# Mutating a minibinder against the toxin RelE

The target is the addiction module toxin RelE from Methanosphaera stadtmanae.

Target sequence: MIKKDEFTFQNFKGFDKDLRNIRKKCPSLDEDLKGFKAALTVDIKHNAYRVPTNTEKYSKVNKIHSKHYNAYVCKRFRCMESNKGAGQTPFRLTFIYNAEESIIYFIQFYFKGNAEKEDFSKLKTAINILEKKYYY

Starting minibinder: HLSLGQQLQRALIEAVENKKPFSLLVLIYNNFDNYQDQVDQIQLEEQQDRQRQQQGQPDDGAERRRRQRQRRQRKLDPETARQLRILLQQ

The predicted pose of the binder on its target:
């Protein structure tokens, strides 16, 4: 097995702005995000280094992809200390994954219903930016 | 003081950061994921109970309270918890 054992996580500018809004509703956000990254690492490694989309946790955004990147929505983020978002998992987190480089970019973090309309635009912009390094 | 869910979350974070064997990561993750599913199911059932009461459904309060106590008493498998403590201390 030649794949890296560690994933690199990076945030797009808009994701850091989203975190400020989510922190108002989730006091344990910093620890919960660490837990999410750890869980995502296990999920991907356990699924042959692919995001497992045959579960309720992740959905692929099929219309938004490129040669090196695929886009996903996570539907199962939980704020461990807050009751909000529990049960029906109303939090949504979008990310872009490059399996060859083992890198994950976080793009958006929102409540279901607040930002679904703009998900595709931000994801498409992010993929276009990231693919430019391959056409240098 | 950490809840059971927070303890499992912390254990998973530490196991990944300390590069513990993948079989241990999977074991911790499965328990963490199961805990989250159980909490989601309990919260759904509580929401349904509240809706039934608001709609004037016949009172089955003793059975409802018993279900709620059983759901709250669910715990991490004791053998799994023991194994996790032992392995994380290595």
């Amino acid at each position: 097995m030649i794949k890296k054992d560690e994933f690199t996580f990076q945030n797009f500018k808009g994701f850091d702005k989203d975190l400020r809004n989510i922190r108002k509703k989730c006091p344990s956000l910093d620890e919960d995000l660490k837990g999410f990254k750890a869980a995502l690492t296990v999920d991907i490694k356990h699924n042959a280094y692919r995001v497992p989309t045959n579960t309720e946790k992740y959905s692929k955004v099929n219309k938004i992809h490129s040669k090196h990147y695929n886009a996903y929505v996570c539907k199962r983020f939980r704020c461990m200390e807050s009751n909000k978002g529990a049960g029906q998992t109303p939090f949504r987190l979008t990310f872009i994954y490059n399996a060859e480089e083992s890198i994950i970019y976080f793009i958006q973090f929102y409540f279901k219903g607040n930002a679904e309309k703009e998900d595709f635009s931000k994801l498409k912009t992010a993929i276009n930016i990231l693919e430019k390094k391959y056409y240098y | 003081h950490l809840s059971l869910g927070q303890q499992l979350q912390r254990a998973l974070i530490e196991a990944v950061e300390n590069k513990k064997p993948f079989s241990l990561l999977v074991l911790i993750y499965n328990n963490f994921d199961n805990y989250q599913d159980q909490v989601d199911q309990i919260q759904l059932e509580e929401q349904q109970d509240r809706q039934r009461q608001q709609q004037g459904q016949p009172d089955d309060g003793a059975e409802r309270r018993r279900r709620q106590r059983q759901r709250r008493q669910r715990k991490l498998d004791p053998e799994t918890a023991r194994q996790l403590r032992i392995l994380l201390q290595q």

Every structure here is predicted, and every verdict on binding is computed from those structures rather than measured.

## Round 1: Q36L

Q36L, in binder helix 2, leaves computed binding essentially unchanged. Gln36 only grazes the target's Arg76 and Arg78, whereas leucine packs against Arg78 and Met80. The added nonpolar contact brings no clear benefit, and the starting design remains the parent.

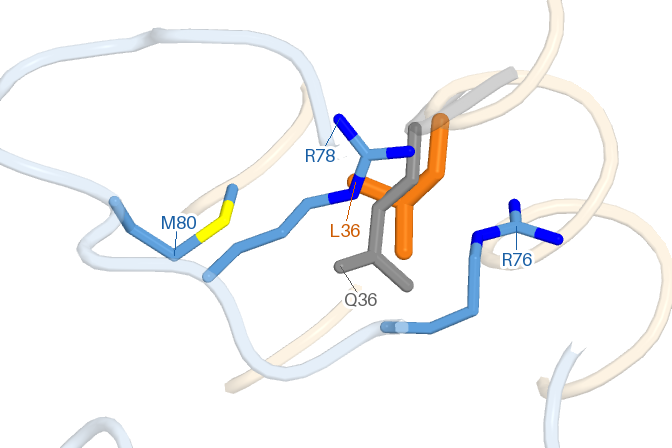
Q36L beside target Arg76, Arg78 and Met80, with the old side chain gray, the new one orange and target residues blue. Dashes in these pictures mark polar contacts in a single prediction; only those that persist from model to model count as bonds in the text.

## Round 2: R10Q, Y29R and Q43N

Together, R10Q in helix 1 and Y29R and Q43N in helix 2 are predicted to destabilize the complex severely. In the parent, Arg10 forms a salt bridge with target Glu31, while Tyr29 lies against target Ala39, Val42 and Asp43 and hydrogen-bonds to Asp43 and Lys57. Binder Gln43 contributes little contact. Losing the versatile tyrosine is a plausible cause, but the variant cannot be placed reliably on the target, and the mutations cannot be separated. They are dropped.

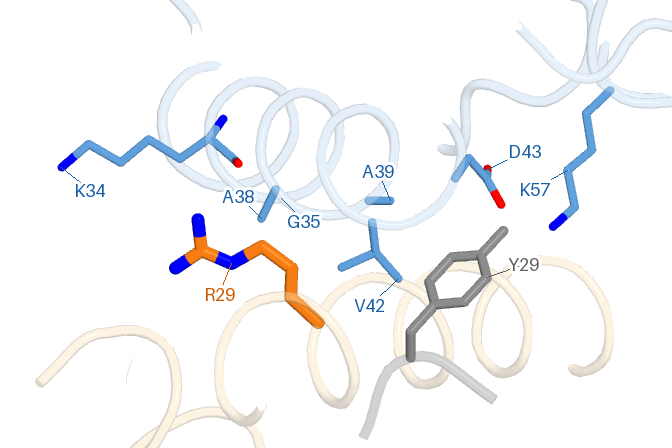
Y29R, with the variant laid onto the parent's pose, near target Ala39, Val42, Asp43 and Lys57.

## Round 3: D40M

The predicted effect of D40M, in helix 2, is negative. Asp40 pairs with the target's Arg76 and Arg78 and hydrogen-bonds to its Gly87 backbone. Methionine only brushes Arg78 and Ala86, although binder Gln36 now packs against Arg78. A nonpolar side chain probably suits this polar pocket poorly, and Asp40 stays.

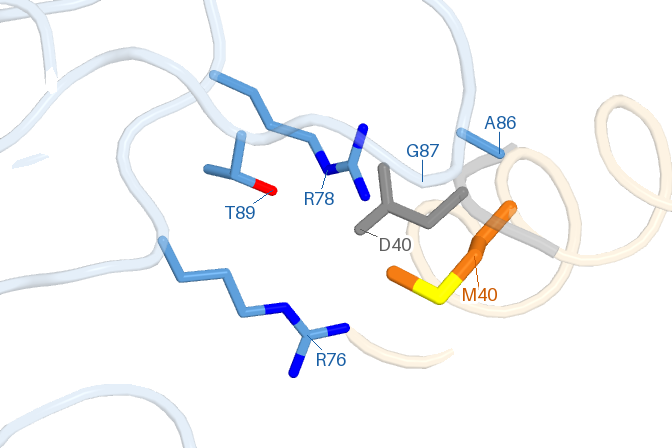
D40M among target Arg76, Arg78, Ala86 and Gly87.

## Round 4: Q36L and L84N

With Q36L in helix 2 and L84N in helix 3, computed binding goes up. Leu36 again settles against target Arg78 and Met80, while binder position 84 has no lasting target contact as either residue. Since Q36L alone was neutral, the gain seems to need L84N, alone or in combination, for reasons the contacts do not reveal. This variant becomes the parent.

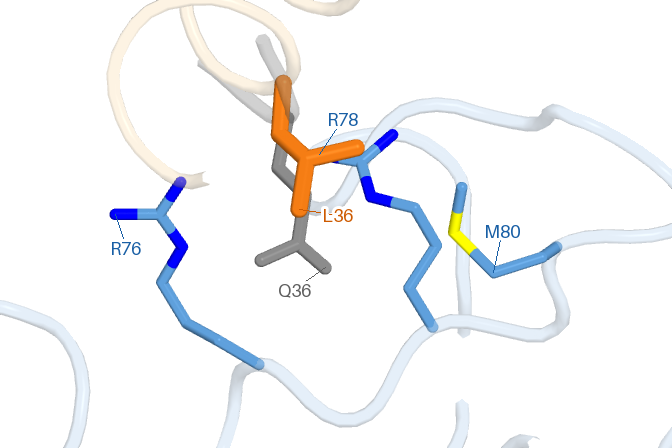
Q36L next to target Arg76, Arg78 and Met80.

## Round 5: G5R, Q43E and A62S

G5R, Q43E and A62S, one in each helix, make the design much less likely to bind, by the model. Binder Arg5 packs against target Met80, which glycine scarcely reached, as now does binder Gln9. In this parent, Gln43 hydrogen-bonds to the target backbone at Asn83 and Gly85; glutamate, lacking the amide donor, merely rests against Asn83. Binder Leu25 loses target Val42, and position 62 stays off the interface. No single culprit is established, and all are discarded.

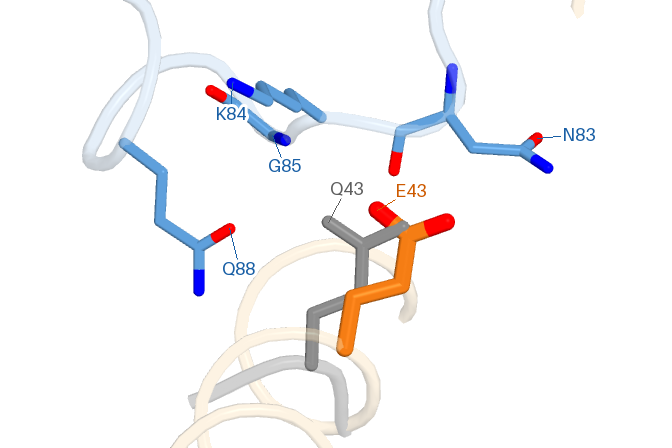
Q43E by target Asn83, Lys84 and Gly85.

## Round 6: V39S

V39S, in helix 2, is predicted to be harmless. Valine and serine both just skim target Arg78 and Asn83, so this position seems to have little to lose. The parent is kept.

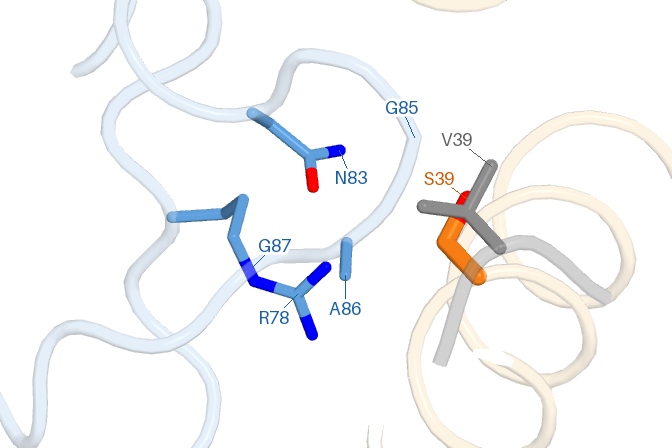
V39S near target Arg78 and Asn83.

## Round 7: Q43E and L44A

Computed binding holds level with Q43E and L44A, both in helix 2. Glu43 trades glutamine's backbone hydrogen bonds for a salt bridge with target Arg78, and binder position 44 makes no persistent contact. Binder Leu25, Phe32 and Leu36 lose packing against target Val42, Met80 and Arg78, respectively, perhaps offsetting the new charge pair. Neither mutation is retained.

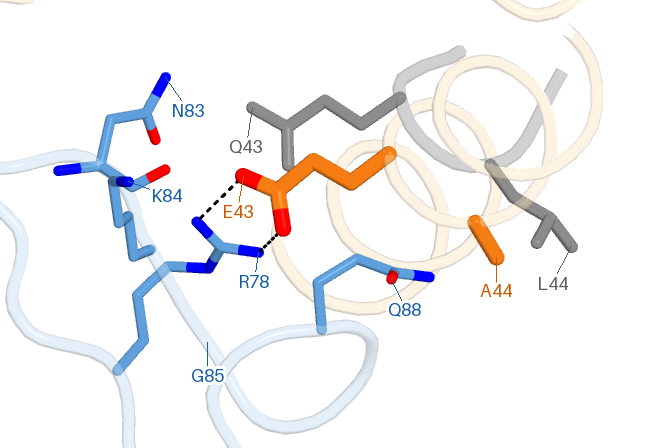
Q43E and L44A, with target Arg78, Asn83 and Gly85.

## Round 8: Q6R, F22M and D40S

Q6R in helix 1, with F22M and D40S in helix 2, has a neutral predicted effect. Arg6 keeps glutamine's contact with target Met80 and adds salt bridges to target Glu31 and Asp32, though binder Gln9 and Ile13 lose their packing on Glu31. Of Phe22's target partners, Val42, Lys45 and His46, methionine keeps only Lys45. Ser40 exchanges the salt bridge with target Arg78 for hydrogen bonds to target Asn83. Gains may be masking losses, and the parent stands.

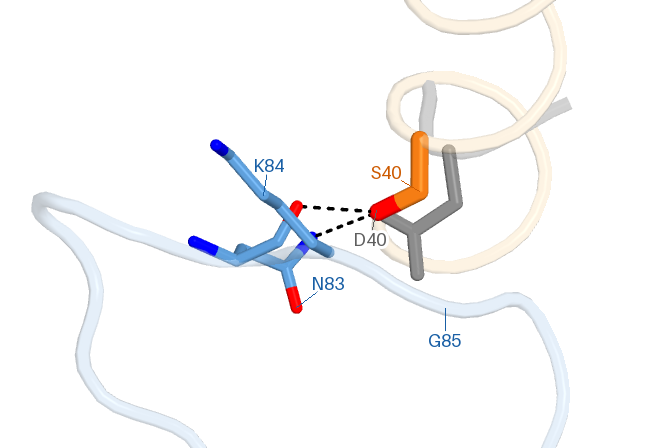
D40S, with the old binder laid onto the new pose, beside target Asn83, Lys84 and Gly85.

## Round 9: Q43E and Q70R

Pairing Q43E with Q70R, in helix 3, is predicted to neither stabilize nor destabilize the complex. Glu43 again pairs with target Arg78, now keeping a hydrogen bond to the target's Gly85 backbone; binder position 70 has no stable contact. Binder Val39 gains packing, while Leu25 and Phe32 lose it. The pair is set aside, but Q43E now looks unlikely to explain round 5 by itself.

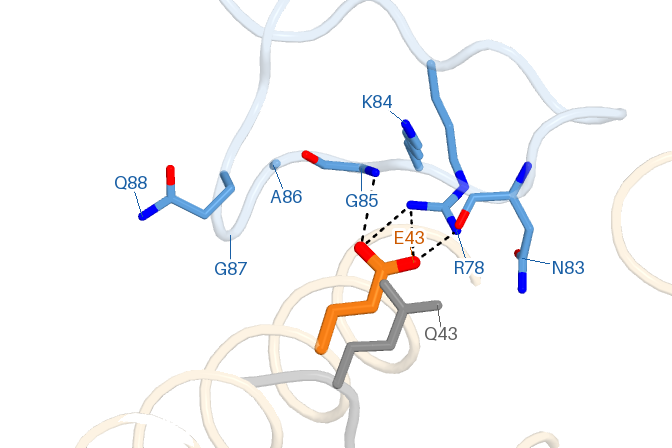
Q43E with target Arg78, Asn83 and Gly85.

## Round 10: I13L

I13L, in helix 1, is predicted to be harmful. Ile13 fits against target Glu31, Lys34 and Gly35, and leucine keeps only the last two. Binder Val16 and Leu25 also lose target Ala38 and Val42. Moving the side chain's branch outward probably spoils a close fit between helices, so isoleucine stays.

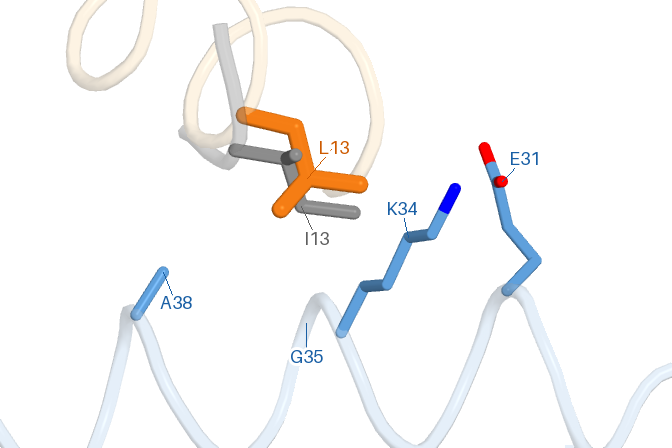
I13L against target Glu31, Lys34, Gly35 and Ala38.

## Round 11: G5P

Computed binding goes down with G5P, early in helix 1. Proline packs against target Met80, which glycine hardly reached, so added contact is not enough. Arginine did the same in round 5, suggesting that this spot may have little room for a side chain. Gly5 is kept.

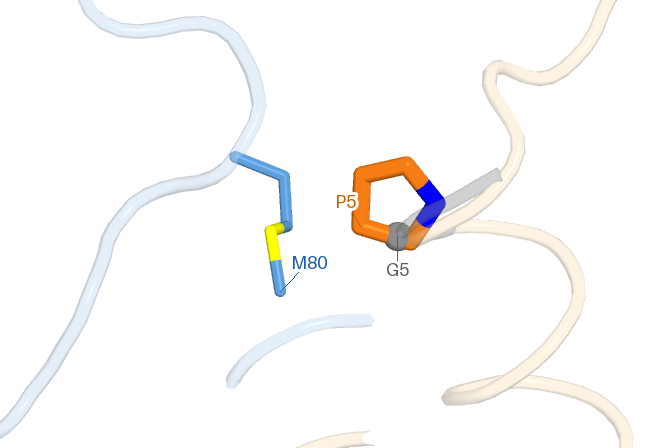
G5P next to target Met80.

## Round 12: D33K

With D33K, in helix 2, the design is about as likely to bind as the parent, by the model. Asp33's salt bridge with target Lys57 disappears, as does binder Asp37's with target Arg76, and lysine finds no regular partner. These charge pairs appear dispensable. The parent is unchanged.

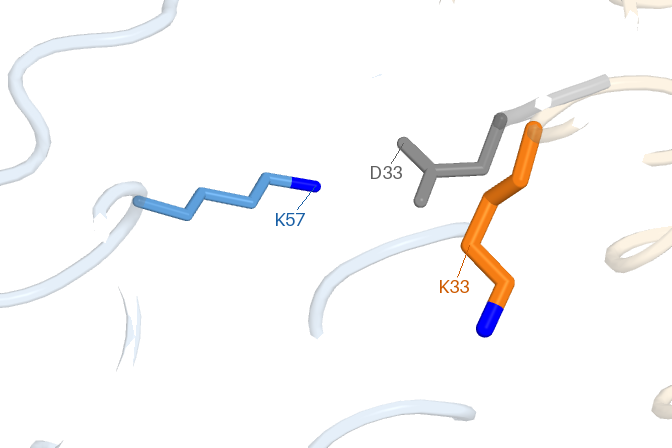
D33K near target Lys57.

## Round 13: L25A, L27A and D33F

L25A, L27A and D33F, all in helix 2, are predicted to stabilize the complex. Phe33 replaces the salt bridge with packing against target Ala39 and Lys57. Ala25 retains little of leucine's contact with target Val42, binder position 27 stays out of contact, and binder Val16 gains target Thr41. Covering a small nonpolar residue with an aromatic ring may help, but the credit belongs to the set, which is carried forward.

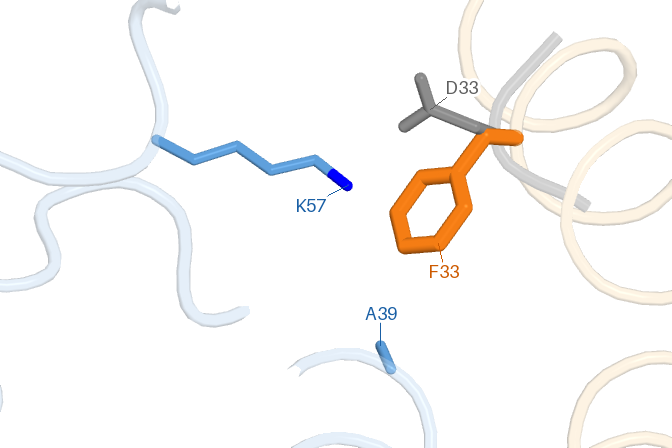
D33F with target Ala39 and Lys57.

## Round 14: P78A

The predicted effect of P78A, in binder helix 3, is positive. Neither proline nor alanine holds a target contact, and binder Phe33 actually loses its packing on target Lys57, so the contacts do not explain the gain. Alanine may simply favor the binder's helical fold. This is the new parent.

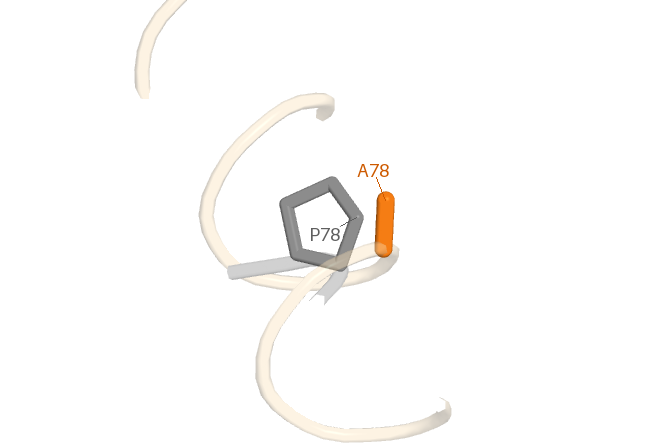
P78A, with no target residue close enough to be drawn.

## Round 15: E17Q and D40E

E17Q in helix 1 and D40E in helix 2 leave computed binding about where it was. Gln17 loses glutamate's marginal contact with target Lys34. The longer Glu40 switches from target Arg78 to Arg76, and binder Asp37 now pairs with both. The acids appear able to swap partners without net gain, and neither mutation is adopted.

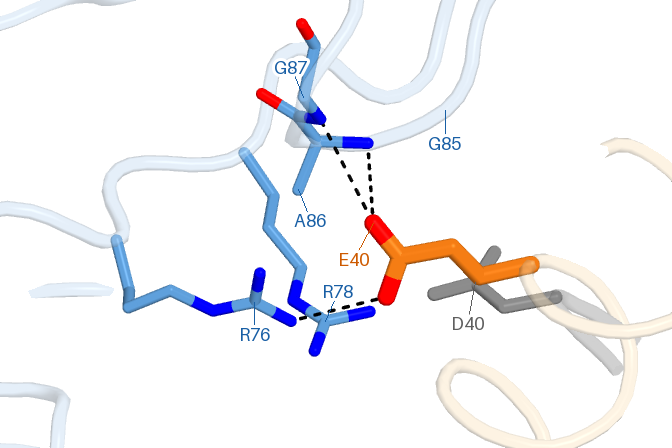
D40E near target Arg76, Arg78 and Gly85.

## Round 16: F22L, L36T and Q43E

F22L, L36T and Q43E, all in helix 2, are jointly predicted to be harmless. Leu22 keeps target Lys45 but loses Val42 and His46; Thr36 keeps target Arg78 but loses Met80. Binder position 43 goes from faint contact to nothing lasting. Possibly in compensation, binder Val26 reaches target His46 and binder Gln6 hydrogen-bonds to target Glu81. The parent stays.

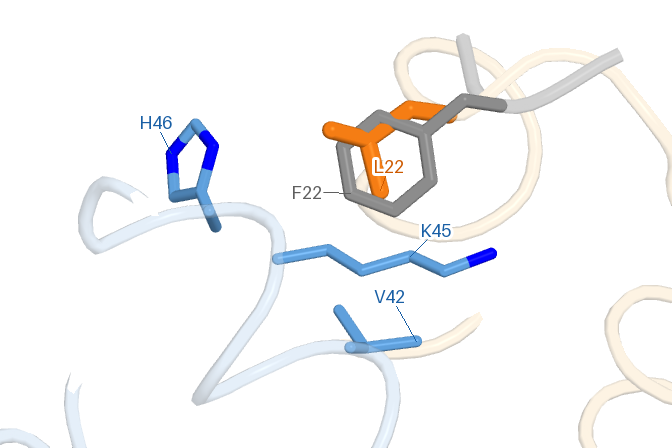
F22L beside target Val42, Lys45 and His46.

## Round 17: K19R, F32S and D40E

With K19R in the loop after helix 1, and F32S and D40E in helix 2, computed binding drops sharply. Arg19 preserves the salt bridge to target Glu6, though not lysine's packing, and Glu40 still pairs with target Arg78. Ser32, however, loses phenylalanine's contact with target Met80. Since D40E was tolerated in round 15, the missing ring is the likeliest cause, though it is not isolated. The set is discarded.

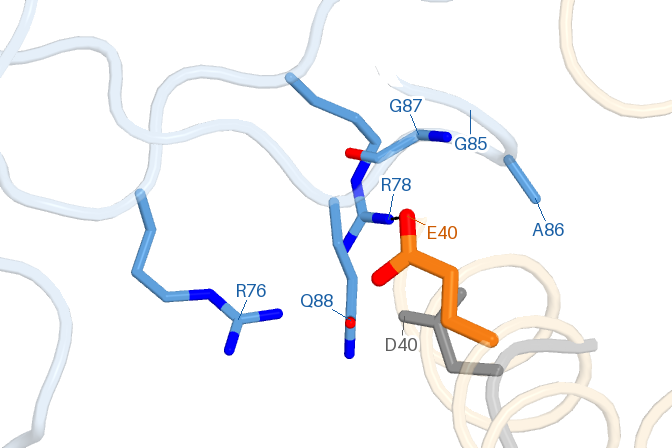
D40E among target Arg76, Arg78, Gly85 and Gly87.

## Round 18: R10N

R10N, in helix 1, has no appreciable predicted effect. Asparagine gives up the salt bridge with target Glu31, and binder Gln9 and Ile13 stop packing there, although Gln9 gains a hydrogen bond to that residue's backbone. The bridge seems optional, which strengthens the suspicion on Y29R in round 2. Arg10 is retained.

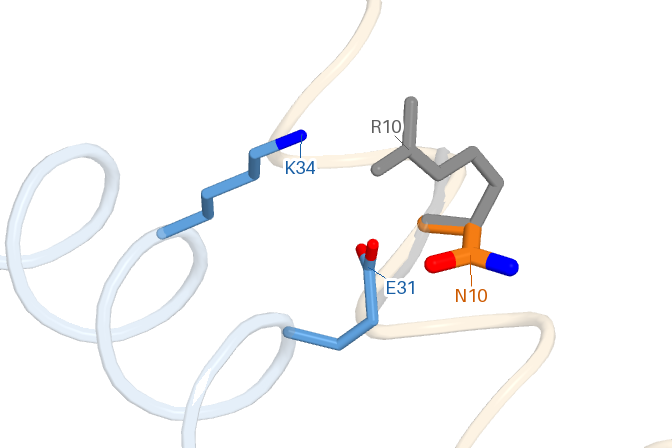
R10N near target Glu31 and Lys34.

## The final design

The best design comes from round 14 and carries L25A, L27A, D33F, L36 from the Q36L mutation, P78A and L84N. Its interface is confidently modelled, and it is much more likely to bind than the starting design, by the model.

Final sequence: HLSLGQQLQRALIEAVENKKPFSLAVAIYNNFFNYLDQVDQIQLEEQQDRQRQQQGQPDDGAERRRRQRQRRQRKLDAETARQNRILLQQ

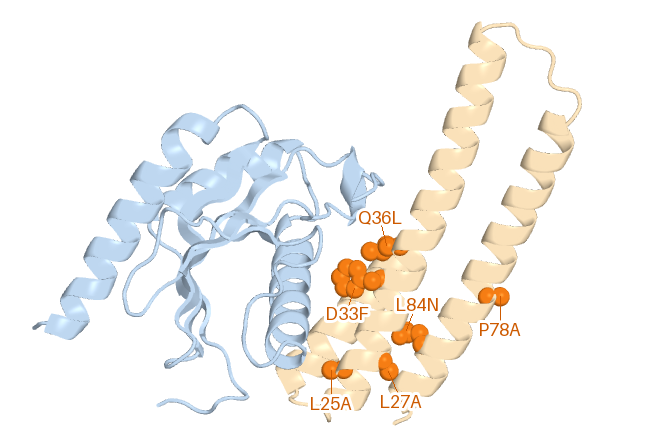
The final complex, with the target pale blue, the binder pale orange and side chains that differ from the start as orange spheres.

## What RelE wants from a binder

The predictions favor close nonpolar packing along the target helix running from Glu31 to His46. Binder Leu12, Ile13 and Val16 cover this surface, with isoleucine preferred to leucine at 13. Binder Tyr29 adds both a ring and hydrogen bonds to target Asp43 and Lys57, flanked by Phe33 and the more replaceable Phe22. Target Met80 is met by binder Phe32 and Leu36. The case for Tyr29, Phe32 and Phe33 rests on combined mutations.

Near target Arg76 and Arg78, the predictions favor an acidic or small polar residue at binder position 40 over methionine. The salt bridges from binder positions 10 and 33 appear expendable, and adding one at 43 brings no evident gain. Away from the interface, Ala78 is favored in the binder, as is Asn84 alongside Leu36.

The changes to avoid are proline, and possibly arginine, in place of binder Gly5, reshaping Ile13, and probably replacing the rings at 29 and 32 with charged or small polar side chains.